The target is Coil containing protein.

Target sequence: MTPEQKHLEDKLMGVDRNWRGTATNCLYSLESMMRLLDNGVSEYVLKCQVHNMMAWGLGHNAQQAVALAYSMLHNDGTSIPMVRECLVRAISQQKQYIHTLTKED

Starting binder, an 87-residue minibinder: SLSKEAAEDLVRLARGDISKALMQIEEYLKSGDKFKKKFAKKKLKHLLEEPELREKYLEELEEIDPEVAEEVAEIYERIKEIAEEEV

The predicted pose of the binder on its target:
Amino acid sequence: MTPEQKHLEDKLMGVDRNWRGTATNCLYSLESMMRLLDNGVSEYVLKCQVHNMMAWGLGHNAQQAVALAYSMLHNDGTSIPMVRECLVRAISQQKQYIHTLTKED
Amino acid sequence: SLSKEAAEDLVRLARGDISKALMQIEEYLKSGDKFKKKFAKKKLKHLLEEPELREKYLEELEEIDPEVAEEVAEIYERIKEIAEEEV
Repeated sequence: MTPEQKHLEDKLMGVDRNWRGTATNCLYSLESMMRLLDNGVSEYVLKCQVHNMMAWGLGHNAQQAVALAYSMLHNDGTSIPMVRECLVRAISQQKQYIHTLTKED
Repeated sequence: SLSKEAAEDLVRLARGDISKALMQIEEYLKSGDKFKKKFAKKKLKHLLEEPELREKYLEELEEIDPEVAEEVAEIYERIKEIAEEEV
């Protein structure tokens, strides 16, 4: 979210030739987490998996959506459907991000 | 309690995510590139946050697949070791 983090990630896209593959692995992990959520995985597992995915190969918009999901999991009154919507948004944003990366190659 | 299918998905996700993170962190730290090193150090610190949550996660994983839980725990220990080396 911060300008400094955005700057760091932009530099990594320029120096890591496998960044598109990293971004694609993050998409697969998001899709797997959606399946776990739909199958009733525990709140502790969800929190840990969402935490592990933050800031690793996610585009800026997908990262914001995942961070919101993490914050919701820490707050009383948050429903699983709300977390699910954040993950749906994260998946959509990550697909768009990966598409922008394919044009560079 | 989880269904068998969900437990298998969790095992694959847990093993895959943390293994890939460790491999990339090690690659980035060896690269000589200052941006890769900076990112790897941030990721190390991030992965070591929330130790109580991580402990509960490993306990649940242990109940599902003890071999995978041990593997994931060993990877976290390696991450801690690397973080101590990077000061």

All structures and effects on binding described here were computed, and none has been checked by experiment.

## Trial 1: positions 9 and 35

The binder received asparagine in place of Asp9 and aspartate in place of Phe35. Asp9, in the first helix, had formed a salt bridge with the target's Arg35, while Phe35, in the second, had rested against the target's Leu8 and Lys11.

Together the edits were predicted to leave binding about the same, so the starting design remained the incumbent. Asn9 lost the salt bridge, and Asp35 gave up Leu8 but paired with the charge of Lys11. That new pairing may have offset the losses.

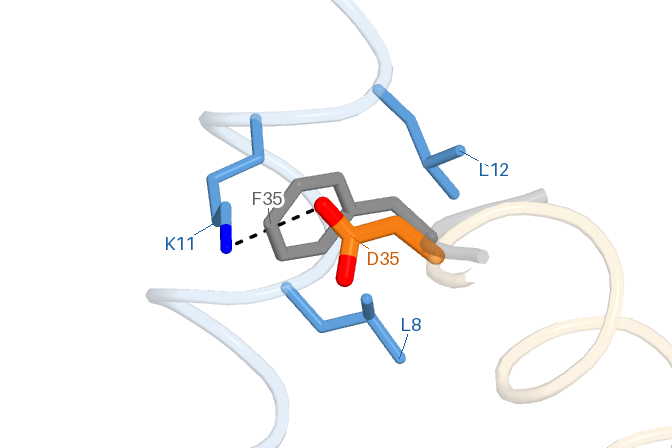
Aspartate in place of Phe35 near the target's Leu8, Lys11 and Leu12, with the old side chain gray, the new one orange and target residues blue. These views use one predicted model apiece and draw its polar contacts as dashes; a bond that most other predictions lack is treated as absent in the text.

## Trial 2: position 6

Serine went in place of Ala6, a first-helix residue that lay against the target's Asn39.

The predicted stability of the complex hardly moved, and the edit was not kept. Ser6 only grazed the target's Leu36 and Asn39, suggesting that the alanine contact had been worth little.

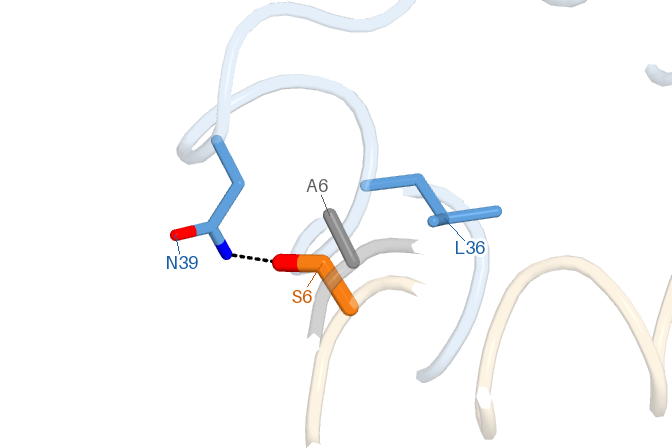
Serine in place of Ala6, with the target's Leu36 and Asn39.

## Trial 3: position 57

This trial put isoleucine in place of Tyr57 in the binder's third helix. The tyrosine had packed against the target's Val45 and Cys48 and hydrogen-bonded to its Gln49.

The edit was predicted to destabilize the complex severely and was dropped. No reliable bound arrangement emerged, so the isoleucine's contacts could not be read. A shorter, branched side chain may be unable to cover the surface that the flat ring did.

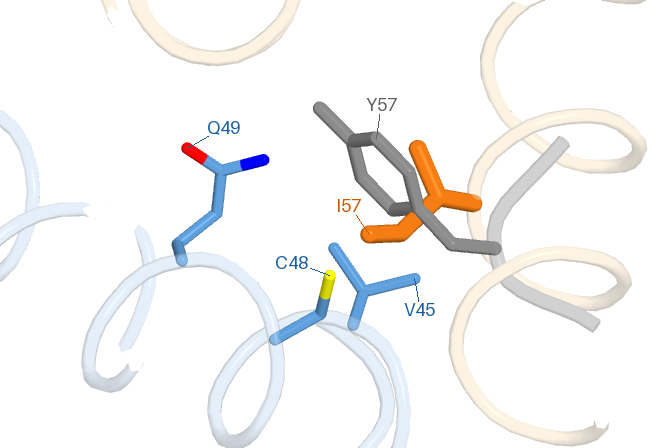
Isoleucine in place of Tyr57, with the target's Val45, Cys48 and Gln49.

## Trial 4: positions 9 and 49

The edits were glutamate in place of Asp9 and serine in place of Glu49. Asp9 had its salt bridge to the target's Arg35, and Glu49, in the second helix, had only brushed the target's His51.

This pair was predicted to improve binding, and the design became the incumbent. Glu9 kept the salt bridge, hydrogen-bonded to the target's Ser32, and packed against both Ser32 and Leu36. Ser49 formed a hydrogen bond with His51. Glutamate's extra methylene probably gave it useful reach, although this trial alone could not divide the credit.

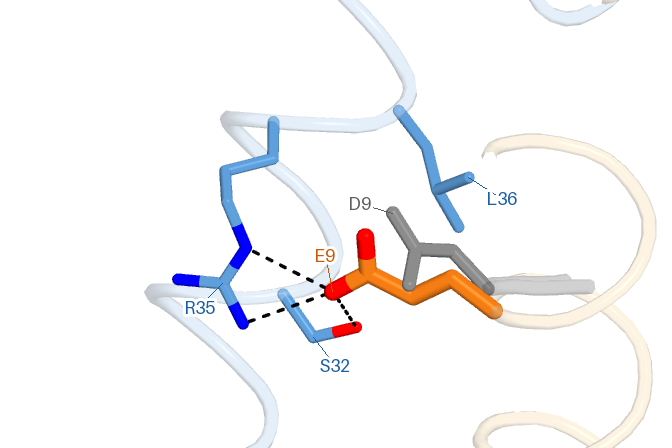
Glutamate in place of Asp9, with the target's Ser32, Arg35 and Leu36.

## Trial 5: position 33

Serine was tried in place of Asp33, in the loop between the binder's first two helices. In the incumbent, the aspartate made only glancing contact with the target's Val15.

Predicted binding was essentially unchanged, and Asp33 stayed. The serine was just as marginal a neighbor to Val15, as might be expected at the rim of an interface.

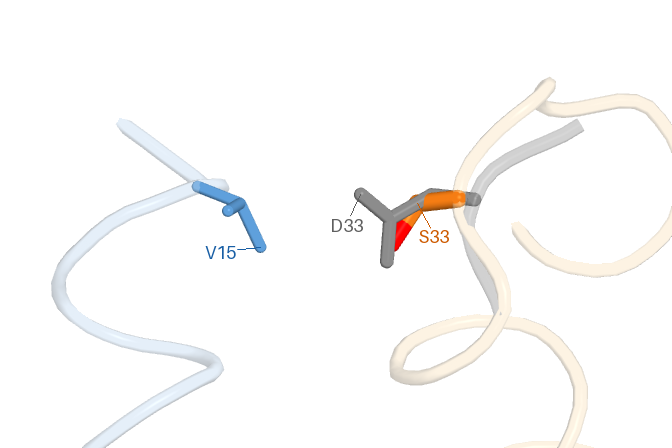
Serine in place of Asp33, with the target's Val15.

## Trial 6: position 6

Here the binder carried valine in place of Ala6, whose methyl group touched the target's Asn39.

The edit was predicted neither to stabilize nor to destabilize the complex appreciably, so the incumbent stood. Val6 touched the same asparagine and found no new partner. With serine also tolerated, this position seemed indifferent among small side chains.

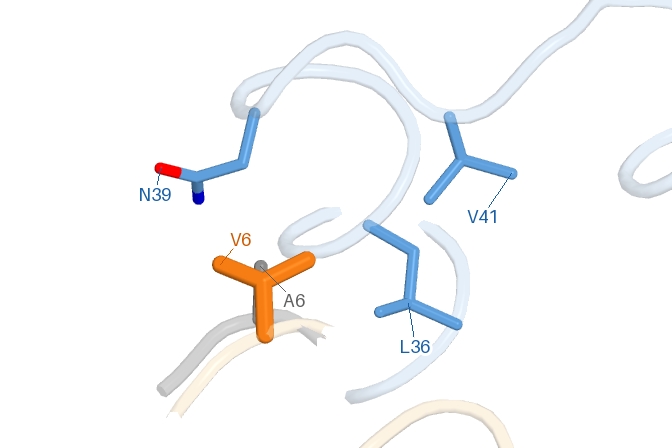
Valine in place of Ala6, with the target's Leu36, Asn39 and Val41.

## Trial 7: position 35

Lysine went in place of the binder's Phe35, whose ring lay on the target's Leu8 and Lys11.

This was predicted to impair binding and was discarded. Lys35 had no lasting contact with the target. The binder's Tyr28 also lost its hydrogen bond to the target's Asp16, and the binder's Phe39 came away from the target's Trp19. Unlike the aspartate of trial 1, lysine could not make up for the missing ring by pairing with Lys11, and may have been repelled by it.

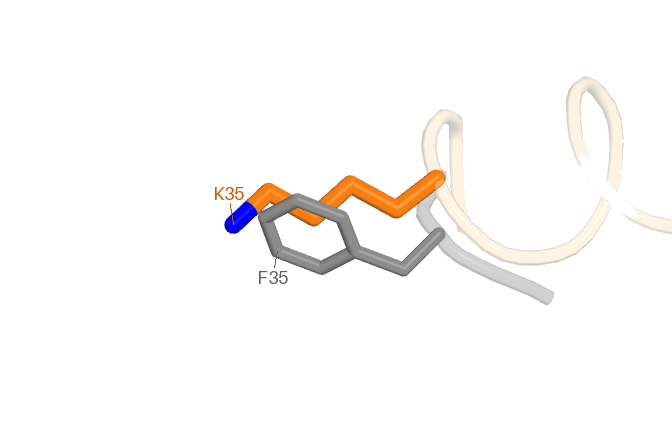
Lysine in place of Phe35, with the old binder laid onto the new pose and no target residue near enough to draw.

## Trial 8: position 57

The edit was phenylalanine in place of Tyr57, which in the incumbent contacted the target's Val45, Cys48 and Gln49 and hydrogen-bonded to the last.

Little change in binding was predicted, and tyrosine was retained. Phe57 lost Gln49 but still covered Val45 and Cys48. Set beside the isoleucine result, this suggested that the aromatic ring mattered much more than the hydroxyl.

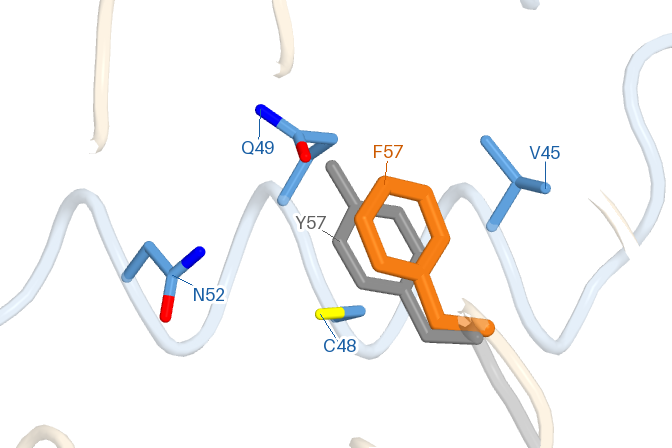
Phenylalanine in place of Tyr57, with the target's Val45, Cys48, Gln49 and Asn52.

## Trial 9: position 43

Asparagine was put in place of Lys43 in the binder's second helix. The lysine had hydrogen-bonded to the backbone of the target's Met54 and leaned on its Ala55.

The edit was predicted to stabilize the complex and was carried forward in a new incumbent. Asn43 stayed against Ala55 and hydrogen-bonded to that residue's backbone instead. A short, neutral amide may make such a bond at less cost than a flexible, charged lysine. The gain came even though the binder's Glu27 now sat near the target's like-charged Asp16, and the binder's Ala6 had left the target's Asn39.

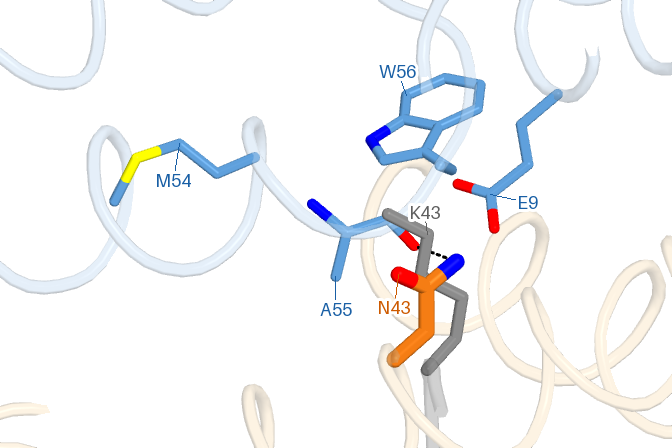
Asparagine in place of Lys43, with the target's Glu9, Met54, Ala55 and Trp56.

## Trial 10: positions 24 and 35

The binder took glutamate in place of Gln24 and glutamate in place of Phe35. Gln24, in the first helix, had skimmed the target's Trp19, Thr22 and Trp56. Phe35 by now rested on the target's Leu8 and Leu12.

The combination was predicted to impair binding greatly, and neither edit was kept. Glu24 hydrogen-bonded to Thr22 and packed against Trp56, but Glu35 found no steady partner, and the binder's Tyr28 lost its hold on the target's Asp16. Removing the ring from the leucines was a plausible cause, though either edit could have contributed.

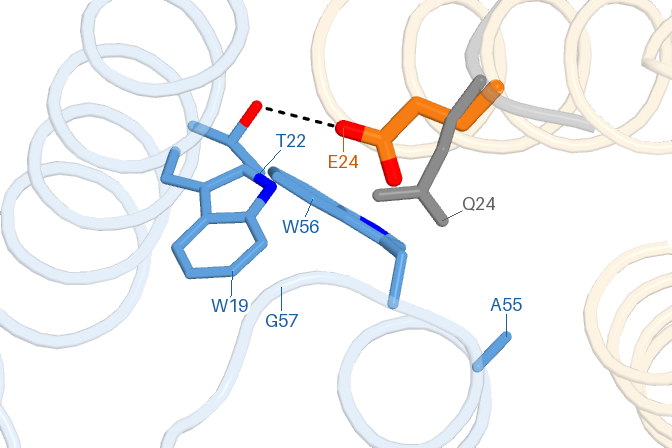
Glutamate in place of Gln24, with the target's Trp19, Thr22, Ala55, Trp56 and Gly57.

## Trial 11: positions 20 and 35

This trial combined asparagine in place of Lys20 with glutamate in place of Phe35. Lys20, in the first helix, had lain along the target's Asn25 and Trp56, and Phe35 on its Leu8 and Leu12.

A large destabilization of the complex was predicted, leaving the incumbent unchanged. Asn20 reached only Trp56, Glu35 again made no steady contact, and the binder's Tyr28 again parted from the target's Asp16. The shared pattern cast suspicion on Glu35, which, unlike Asp35 earlier, formed no compensating salt bridge, but it was never tried alone.

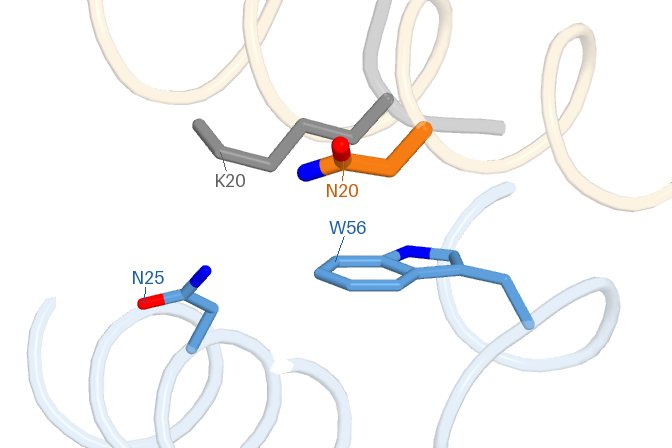
Asparagine in place of Lys20, with the target's Asn25 and Trp56.

## Trial 12: position 24

Glutamate in place of Gln24 was now tried by itself, at the site loosely bordering the target's Trp19, Thr22 and Trp56.

It was predicted to impair binding, though less than when paired with Glu35, and was set aside. Glu24 again bonded to Thr22 and packed against Trp56, so the contacts did not explain the decline. One possibility is the cost of partly burying a charge beside tryptophan with no positive partner.

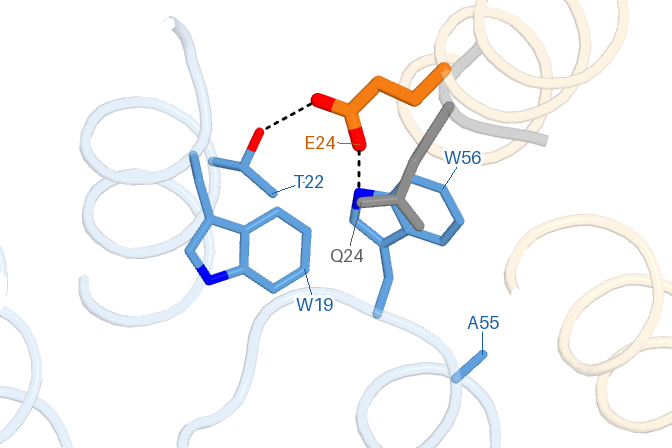
Glutamate in place of Gln24, with the target's Trp19, Thr22, Ala55 and Trp56.

## Trial 13: position 36

Glycine went in place of Lys36, a second-helix residue that packed against the target's Leu12 and Asp16.

The complex was predicted to be far less stable, so Lys36 stayed. Gly36 made no steady contact, the binder's Tyr28 lost its hydrogen bond to Asp16, and the binder's Phe39 left the target's Trp19. Glycine both removes the side chain and tends to loosen a helix, and either effect could have unsettled this patch.

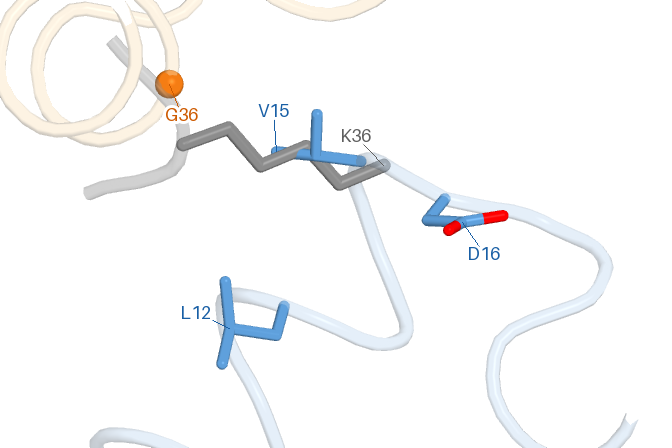
Glycine in place of Lys36, with the target's Leu12, Val15 and Asp16.

## Trial 14: positions 24 and 33

The edits were glutamate in place of Gln24 and serine in place of Asp33. Gln24 lightly touched the target's Trp19, Thr22 and Trp56, while Asp33 no longer had a steady target contact.

Binding was predicted to be strongly impaired, and both were rejected. Glu24 packed against Trp56 without bonding to Thr22, and Ser33 stayed clear of the target. The binder's Asp17 left Trp56, and its Tyr28 lost the hydrogen bond to the target's Asp16. The drop exceeded that for Glu24 alone, so the serine, harmless in an earlier incumbent, may not have been harmless here.

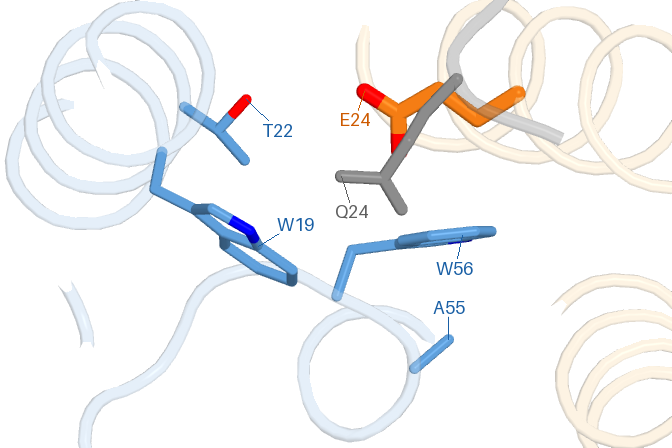
Glutamate in place of Gln24, with the target's Trp19, Thr22, Ala55 and Trp56.

## Trial 15: position 39

Glutamate was placed in the binder's second helix in place of Phe39, which sat against the target's Met13 and Trp19.

The prediction was for much the same binding, and the incumbent was kept. Glu39 made no steady target contact, yet nothing else was lost. Despite its hydrophobic neighbors, this ring apparently contributed little.

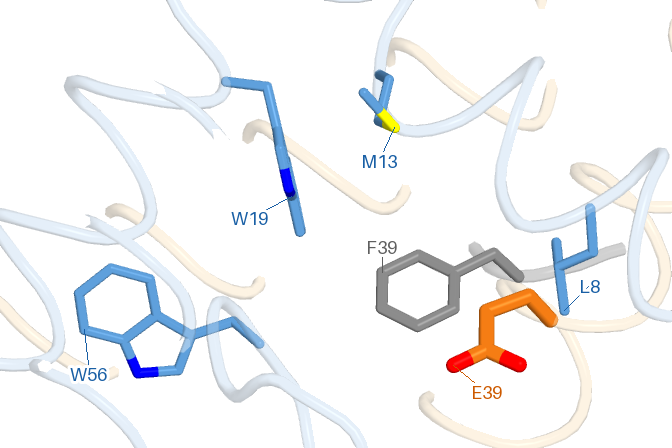
Glutamate in place of Phe39, with the target's Leu8, Met13, Trp19 and Trp56.

## Trial 16: position 9

Aspartate in place of Glu9 restored the starting residue. The glutamate had engaged the target's Ser32, Arg35 and Leu36.

The reversal was predicted to destabilize the complex sharply, so Glu9 remained. Asp9 only grazed Arg35 and Leu36, with neither the salt bridge nor the Ser32 hydrogen bond. Since the charge was unchanged, length was probably decisive, which supported a real role for Glu9 in trial 4.

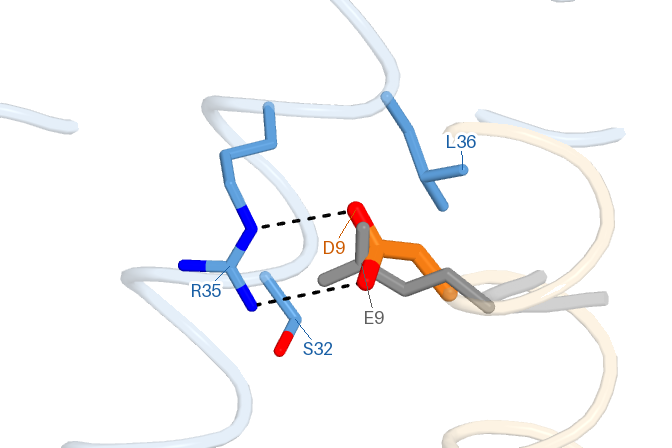
Aspartate in place of Glu9, with the target's Ser32, Arg35 and Leu36.

## Trial 17: position 21

Arginine went in place of Ala21, a first-helix residue just within reach of the target's Ala55 and Trp56.

No real change in stability was predicted, and the edit was not adopted. Arg21 hydrogen-bonded to the backbone of the target's Asn52 and Ala55 and packed against Trp56. However, the binder's Lys20 lost Trp56 and its Leu13 lost the target's Met33, so gains and losses may have canceled.

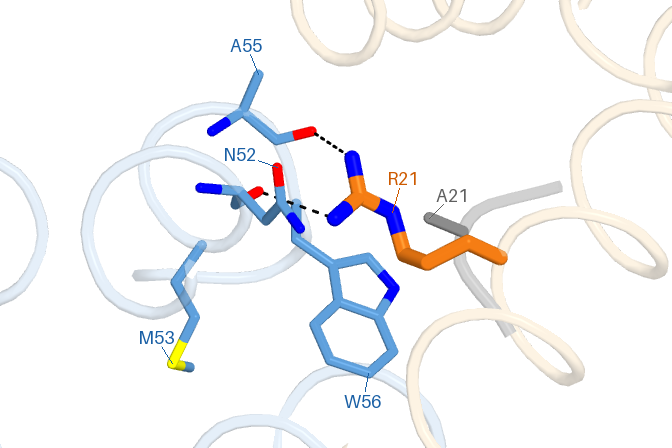
Arginine in place of Ala21, with the target's Asn52, Met53, Ala55 and Trp56.

## Trial 18: positions 20 and 50

The binder received asparagine in place of Lys20 and lysine in place of Glu50. Lys20 had contacted the target's Asn25 and Trp56. Glu50, in the loop after the second helix, had packed against the target's His51 and hydrogen-bonded to its Tyr70.

The pair was predicted to impair binding and was not kept. Asn20 retained only Trp56, and Lys50 only His51. Losing Asn25, the Tyr70 hydrogen bond, or both could account for the decline.

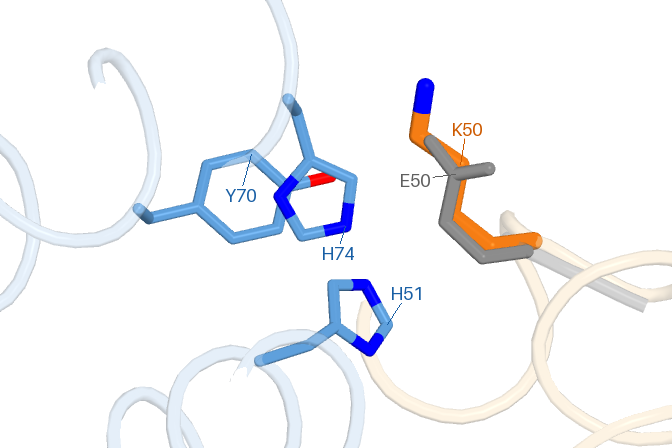
Lysine in place of Glu50, with the target's His51, Tyr70 and His74.

## What the predictions favor

The best design came from trial 9 and carried glutamate in place of Asp9, asparagine in place of Lys43 and serine in place of Glu49. It was predicted to bind far better than the start, with a confidently modeled interface.

Final sequence: SLSKEAAEELVRLARGDISKALMQIEEYLKSGDKFKKKFAKKNLKHLLSEPELREKYLEELEEIDPEVAEEVAEIYERIKEIAEEEV

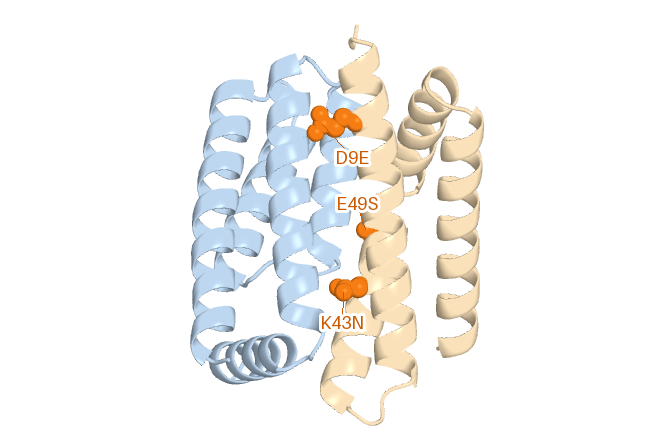
The final complex, with the target pale blue, the binder pale orange and the side chains that differ from the start as orange spheres.

The predictions favored a long acidic side chain at binder position 9, reaching the target's Ser32, Arg35 and Leu36, and an aromatic ring at 57 over the target's Val45 and Cys48. They preferred asparagine at 43, bonded to the backbone of the target's Ala55, and were compatible with serine at 49 beside the target's His51, though that edit was never isolated.

Around the target's Leu8, Leu12 and Asp16, they favored keeping the binder's Phe35 and Lys36. Every design that lost the hydrogen bond from the binder's Tyr28 to Asp16 had poorer predicted binding. The binder's Leu10, Leu13, His46, Leu47 and Leu53 also packed against the target but were never varied.

Binder positions 6, 21 and 39 tolerated the edits tried, as did 33 when changed alone. The predictions argued against aspartate at 9, glutamate at 24, lysine and probably glutamate at 35, glycine at 36, isoleucine at 57, and asparagine at 20 combined with lysine at 50.